# A nanobody against Actinodefensin-associated protein B, change by change

We start with a nanobody of 123 residues, modelled lying across the strands of Actinodefensin-associated protein B, with its CDR3 reaching toward the target's helices.

Here is the target: MTAPARNPSGRFVLGPRVRLTWLPFGGAVLLNEKTLALAECVEEDAAVMGRLLAGERPDPGDPDVRRVVRDLLTSQWLVVTDEAK

And here is the starting design: EVQLVESGGGLVQPGGSLRLSCAASGFTFSSYFMSWVRQAPGKGLEWIGVILRLGEAMYNPSLKSLVTISRDNSKNTLYLQMNSLRAEDTATYYCARNRTGTIGGGLSNFDIWGQGTTVTVSS

Computed backbone of the complex, before any changes:
Amino acid sequence: MTAPARNPSGRFVLGPRVRLTWLPFGGAVLLNEKTLALAECVEEDAAVMGRLLAGERPDPGDPDVRRVVRDLLTSQWLVVTDEAK
Amino acid sequence: EVQLVESGGGLVQPGGSLRLSCAASGFTFSSYFMSWVRQAPGKGLEWIGVILRLGEAMYNPSLKSLVTISRDNSKNTLYLQMNSLRAEDTATYYCARNRTGTIGGGLSNFDIWGQGTTVTVSS
Repeated sequence: MTAPARNPSGRFVLGPRVRLTWLPFGGAVLLNEKTLALAECVEEDAAVMGRLLAGERPDPGDPDVRRVVRDLLTSQWLVVTDEAK
Repeated sequence: EVQLVESGGGLVQPGGSLRLSCAASGFTFSSYFMSWVRQAPGKGLEWIGVILRLGEAMYNPSLKSLVTISRDNSKNTLYLQMNSLRAEDTATYYCARNRTGTIGGGLSNFDIWGQGTTVTVSS
């Protein structure tokens, strides 16, 4: 039995062929240029994504942050690199 | 009633240009991303691009040099400008309203479609 994963130790980066556009009044748009998948990230979720891309560790005690991290990773909008500090 | 109605299709010669329009009604047009999608005879749907609320557009990379999407929020109208048309651009062209999606389910989800307008590129 393995313990549940906490925050990844690497850094978050955009997935392969993913284009990110920040919206001028909050929010973001993600496009996968290979699959043509498109998602609109509402303002609160976009703020979380921005902090992840800037290198902040996600707060594991915040269920909204956990949801956003899970959704971004499972849909491959973001991936975690094996990056040493 | 929410409606999208395309117009401007027709017969055009190779190398020609055409501007399609999509009139929106029954919803707050300026609050939605809007897309163009086409279907060539006997083929599946091909997404052309999306235009964001304030007019920035993102395109299918394979079509990017051939098309320009614009919108006029004061007229509730979406446009598709096509240039240097080829026989392979023969298709029915649809406008579609993008769902306000979540990042977990945000695949190209369109909740309202127009009836389509047909473009035939032929000499």

Numbering is sequential along each chain. The binder's F33, W47, V50, L52 and M58 cover a hydrophobic strand surface made of target V29, L31, L36 and L38. Binder R53 pairs with target E40, while binder I103 nestles among target C41, V68, D71 and L72.

Every structure and outcome here is computed, and none has experimental confirmation. We compare each variant with the best design so far, the template, and only an improvement replaces it. All changes are in the binder.

## L54W

In CDR2, L54 rests against the target's loop residue F25. Swapping in tryptophan is predicted to leave the nanobody about as good a binder. The model cannot place this variant reliably, so we can't say whether the two rings meet.

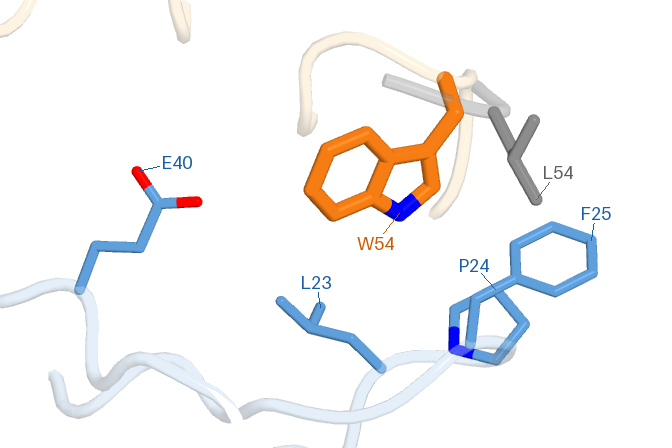
L54W near target L23, P24, F25 and E40, with the old side chain gray, the new one orange and target residues blue. Here and below, any dashes link polar atoms that lie close in one sampled model; the text counts only contacts that most of the models share.

## E56L + L107M

E56 in CDR2 grazes target T21, and L107 in CDR3 has no consistent partner. Together, the changes weaken predicted binding. No dependable pose emerges, and either change could be responsible.

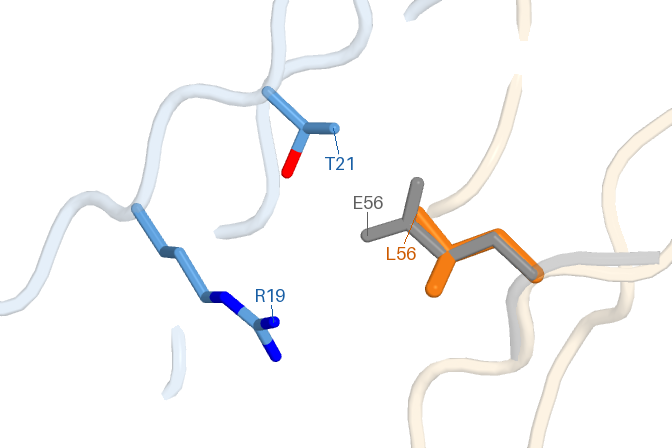
E56L near target R19 and T21, with the variant laid onto the template's pose.

## R53N

R53 in CDR2 makes that salt bridge to target E40. When we examine predicted binding with asparagine here, the result is a loss relative to the template. The new arrangement is uncertain, but a short, neutral amide cannot supply the charge pairing, which is the likely cost.

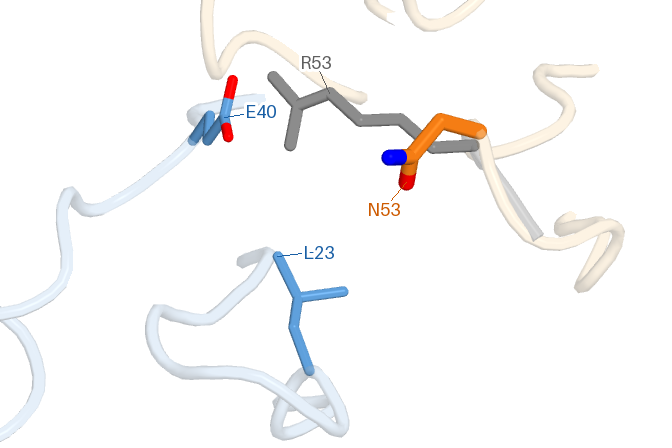
R53N near target L23 and E40, overlaid on the template's pose.

## V50M + S108W

V50 in CDR2 leans on target L38, while S108 in CDR3 makes no regular contact. With both swapped, we expect a roughly equal binder. The extra bulk brings no evident benefit, and the pose is too uncertain to tell us why.

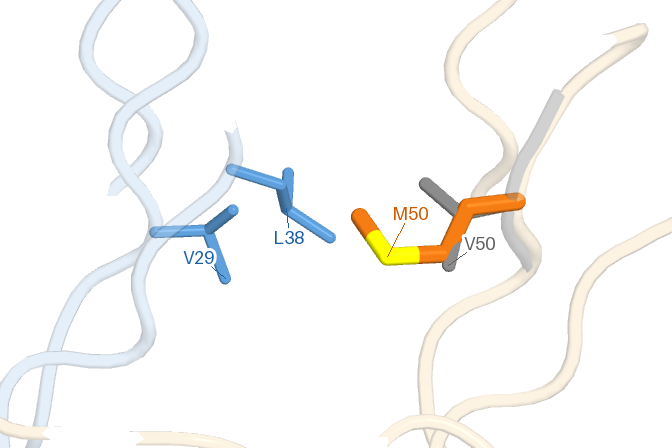
V50M beside target V29 and L38, overlaid on the template's pose.

## Y59M + I103M

Y59 in CDR2 brushes target L31. I103 in CDR3 occupies the pocket by the helices and has a backbone hydrogen bond to target W77. The pair leaves predicted binding essentially unchanged.

M59 gains a backbone hydrogen bond to target R19. M103 trades target D71 for D45 and adds a backbone hydrogen bond to target S75. The pocket seems to accept a flexible aliphatic chain, but notice that new hydrogen bonds need not mean a better design.

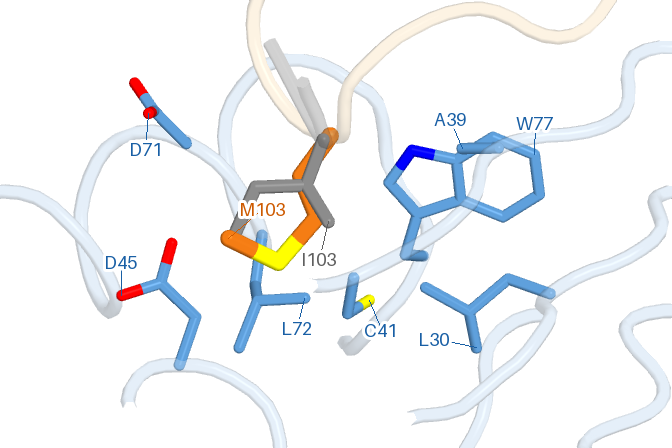
I103M among target C41, D45, D71, L72 and W77.

## T100L + G104Y

Both CDR3 residues make glancing contacts, T100 with target E40 and G104 with target D71 and S75. Here the computed binding shows a loss against the template. Crowding of the loop is plausible, though we have no trustworthy pose to check.

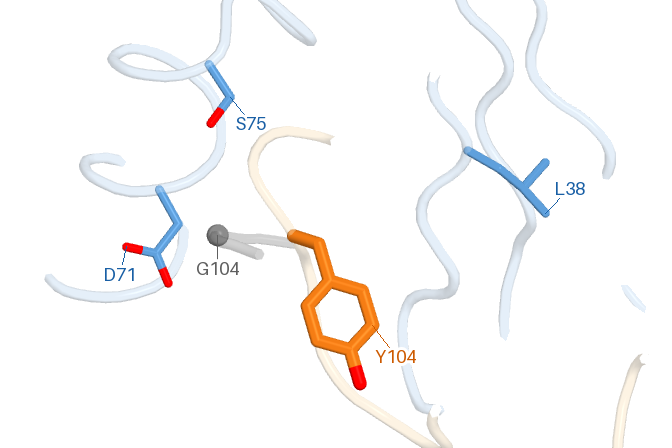
G104Y near target L38, D71 and S75.

## G106P

G106 sits in CDR3 without a lasting target contact. Swapping in proline is predicted to make a stronger binder, and this becomes the template.

Proline has no lasting contact either, so direct packing doesn't explain the gain. Its ring restricts the backbone where glycine leaves it free, and may hold the loop in a useful shape.

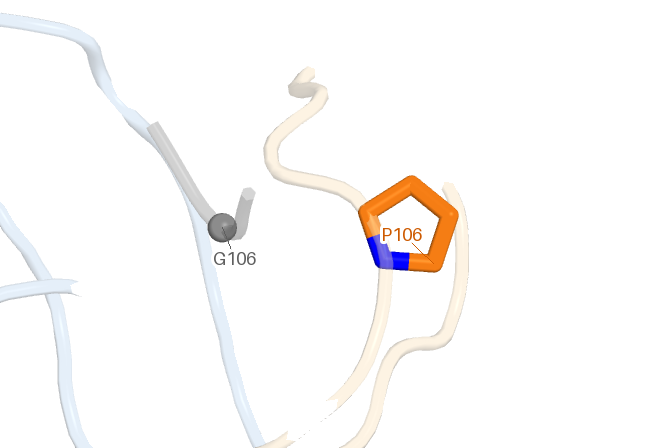
G106P, with the old binder laid onto the new pose and no target residue close enough to draw.

## L107K

In our new template, L107 lies against target A37 and W77. Lysine leaves modelled binding about the same, so leucine stays.

K107 still touches target A37, and it meets target S75 and hydrogen-bonds to its backbone. Binder I103 also gains a backbone hydrogen bond to that serine. Lysine's long hydrocarbon stem probably stands in for leucine.

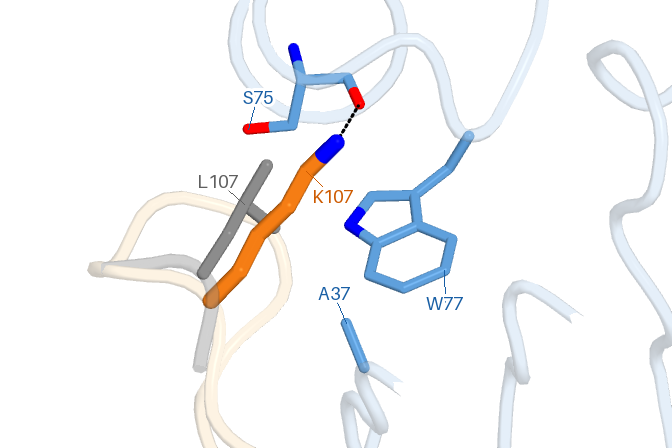
L107K beside target A37, S75 and W77.

## I103W

I103 now touches target V68, D71, L72 and W77. Examine predicted binding with tryptophan here, and the result is a large loss. The model finds no convincing pose. The rigid double ring is probably too big for this pocket, however hydrophobic it is.

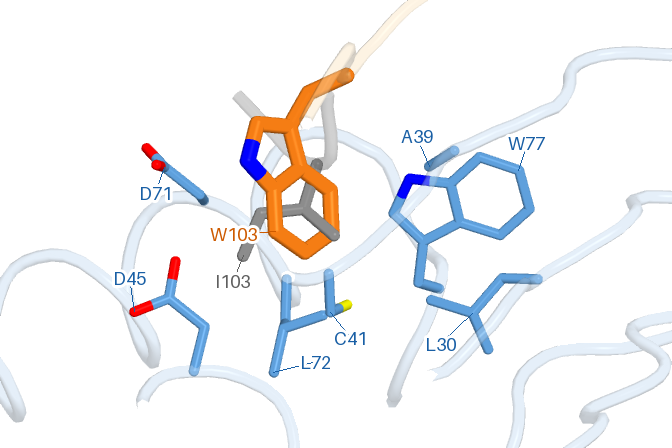
I103W among target C41, D71, L72 and W77.

## F33L + I103V

F33 in CDR1 spans target V29, L38 and E40, and I103 sits in its pocket. Swapping in both smaller residues is expected to leave a much weaker binder. The pose becomes unreliable. Packing may suffer at both sites, but we can't apportion the loss.

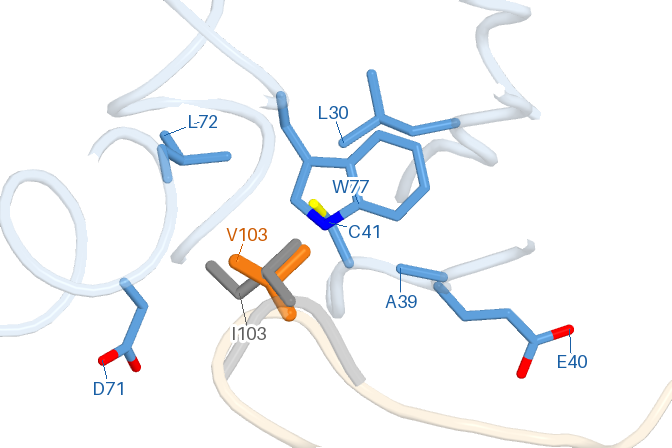
I103V among target C41, D71, L72 and W77.

## N109R

N109 in CDR3 hydrogen-bonds to the backbone of target T35 and touches target L36. Arginine weakens predicted binding.

R109 holds neither contact. Elsewhere, binder V50 picks up target L38, while binder I103 loses target V68. The long, charged chain seems a poor fit this close to the strand.

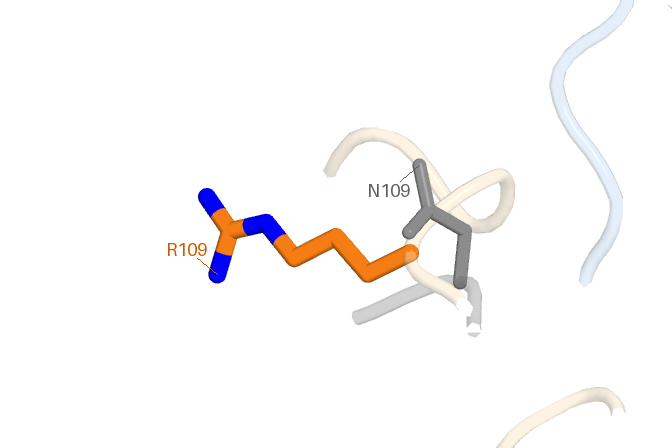
N109R, with the old binder laid onto the new pose and no target residue near enough to show.

## N98E + T102L

In CDR3, N98 rests on target L38, and T102 skims target A39 and E40. The computed result is a large loss of binding. We get no clear pose, although a new negative charge by a hydrophobic surface, near target E40, is a plausible liability.

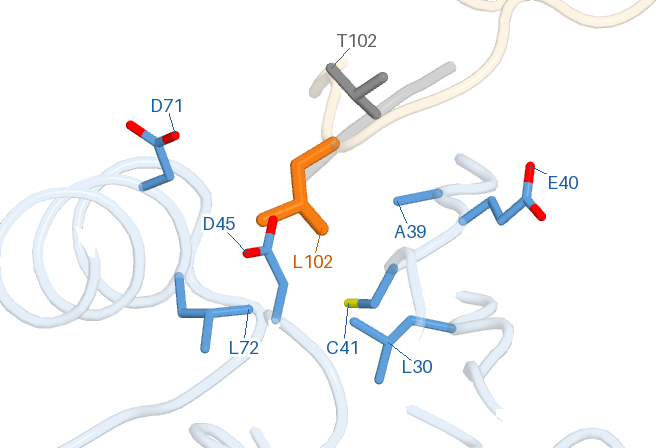
T102L near target A39, E40 and C41.

## M58S + G104R

M58 in CDR2 reaches target R19, T21 and L31, while G104 just meets target D71. Swapping in this pair should, by prediction, give a weaker binder. The geometry is unresolved, so the cause could be lost methionine packing, lost glycine flexibility or both.

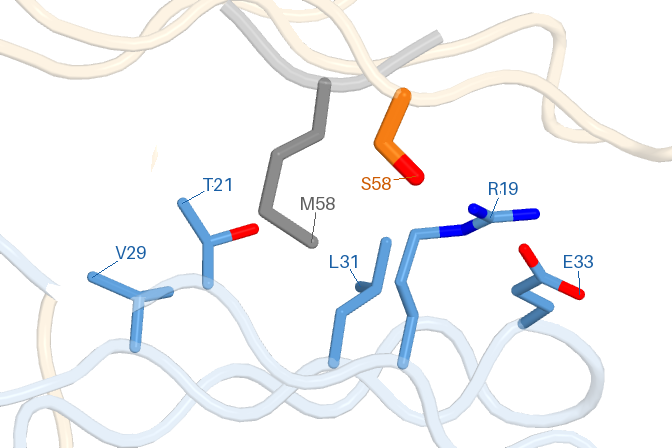
M58S near target R19, T21 and L31.

## F33R + G104R

F33 covers target V29, L38 and E40, and G104 lies at the edge of target D71. These changes sharply weaken predicted binding, and no reliable pose remains. Nearby acids apparently aren't enough to make arginine welcome. Since the previous variant shares G104R and loses less, removing the aromatic ring may be especially costly.

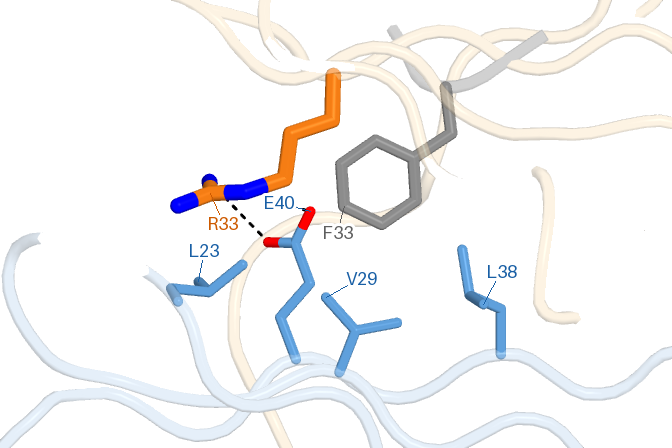
F33R beside target L23, V29, L38 and E40.

## R99L + T100V

In CDR3, R99 lightly touches target L38, and T100 does the same with target E40. Looking at predicted binding, we find a gain, and both changes join the template.

L99 remains peripheral, but V100 settles against target L38, A39 and E40. Valine replaces threonine's hydroxyl with a methyl, which probably suits this largely hydrophobic stretch, though neither change is tested alone.

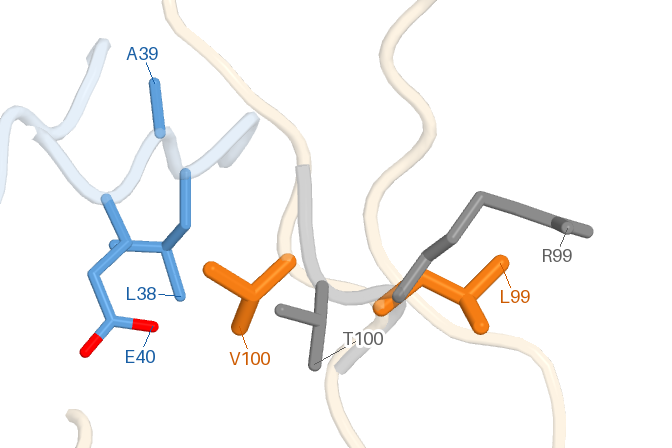
R99L + T100V beside target L38, A39 and E40.

## I103L + N109G

I103 contacts target C41, V68, D71, L72 and W77, with backbone hydrogen bonds to target S75 and W77. N109 still holds target T35 and L36. Swapping in this pair is predicted to give a far stronger binder, and we carry both forward.

L103 keeps the hydrogen bonds and packs against just target C41 and L72, while G109 only grazes target L36. Binder P61 and P106 gain packing on target E33 and S75, respectively. Binder M58 and L107 lose some packing, and binder K64 approaches the like-charged target R19. These contacts don't readily explain so large a gain. Leucine's shape, glycine's freedom or both may let the loop seat better.

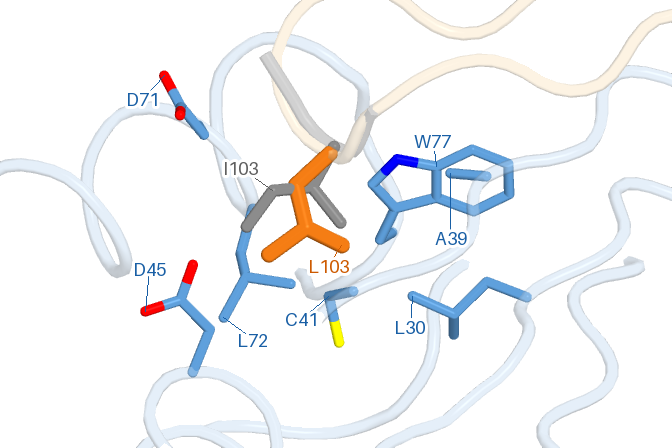
I103L among target C41, D71, L72 and W77.

## V50G + S108D

V50 now only brushes target L38, while S108 hydrogen-bonds to the backbone of target T35 and A37. The changes greatly weaken modelled binding and leave the pose in doubt. Aspartate cannot donate a hydrogen bond as serine does, and glycine may leave a cavity. The earlier tie at these positions involves larger residues, on a template where S108 is not yet engaged.

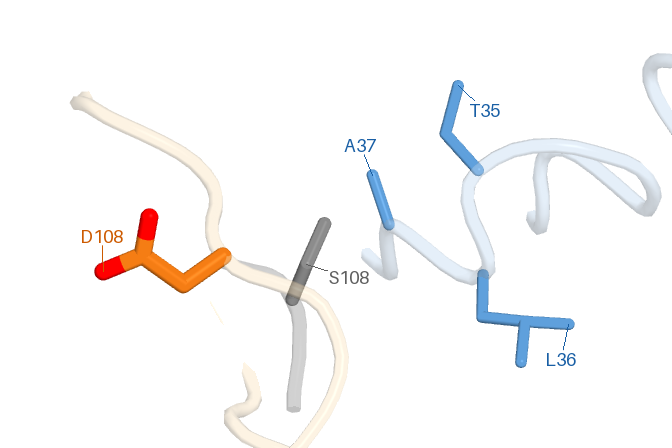
S108D beside target T35, L36 and A37.

## L99Y + L107E

L99 skims target L38, and L107 shares a backbone-to-backbone hydrogen bond with that same residue. For predicted binding, the result is a large loss against the template.

Neither new residue keeps a steady contact. Binder G101 loses its backbone bond to target L38, and binder L103 loses those to target S75 and W77, although it picks up target E40 and D71. That suggests the loop shifts as a whole.

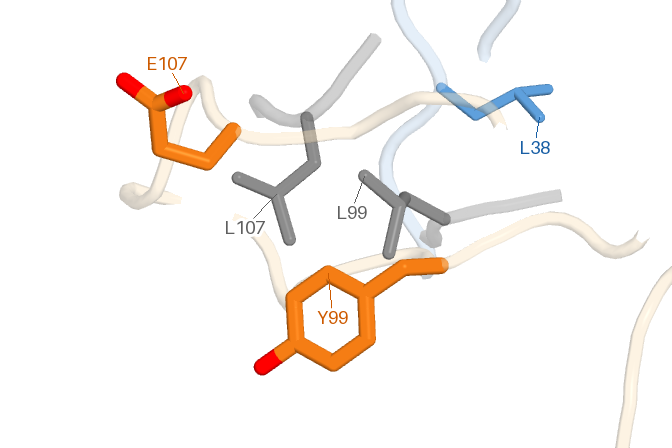
L99Y + L107E near target L38.

## L99K + L103I

L99 sits at the fringe of target L38, and L103 lies against target C41 and L72. Swapping in these two is expected to leave a much weaker binder.

K99 has no stable partner. I103 regains its wider pocket contacts, and binder V100, S108 and F110 add contacts along the strand, yet binder P106 comes away from target S75 and W77. Leucine may seat the loop better at 103, but lysine at 99 could equally be the cause.

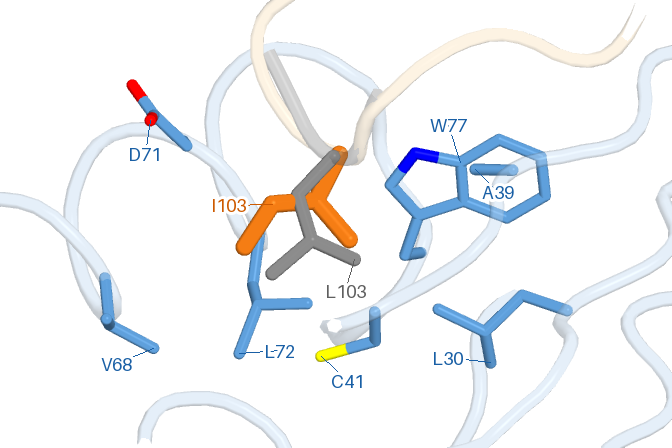
L103I among target C41, V68, D71, L72 and W77.

## R99L + T100V + I103L + G106P + N109G

The best design carries these five changes, all in CDR3. Its predicted binding is far better than the start's, and its interface is modelled with confidence.

Here is its sequence: EVQLVESGGGLVQPGGSLRLSCAASGFTFSSYFMSWVRQAPGKGLEWIGVILRLGEAMYNPSLKSLVTISRDNSKNTLYLQMNSLRAEDTATYYCARNLVGTLGGPLSGFDIWGQGTTVTVSS

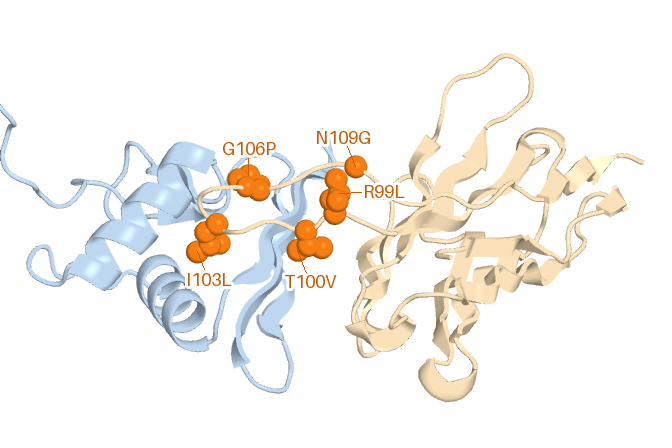
The final complex, with the target pale blue, the binder pale orange and side chains that differ from the start as orange spheres.

So what does this target want? The predictions favor hydrophobic cover over its strands, supplied by binder F33, W47, L52 and M58, and a positive partner for target E40 at binder position 53. In CDR3, they favor a loop that follows the target's backbone: G101 bonds to target L38 and E40, L107 to target L38, and the small, polar S108 to target T35 and A37.

They also favor a medium-sized aliphatic residue at binder 103, best seen as leucine together with glycine at 109, along with proline at 106 and the leucine and valine pair at 99 and 100. They argue against tryptophan at 103, arginine at 109 and giving up the salt bridge at 53. With less certainty, because those changes come in pairs, they argue against removing the ring at 33 or placing acids at 98, 107 or 108.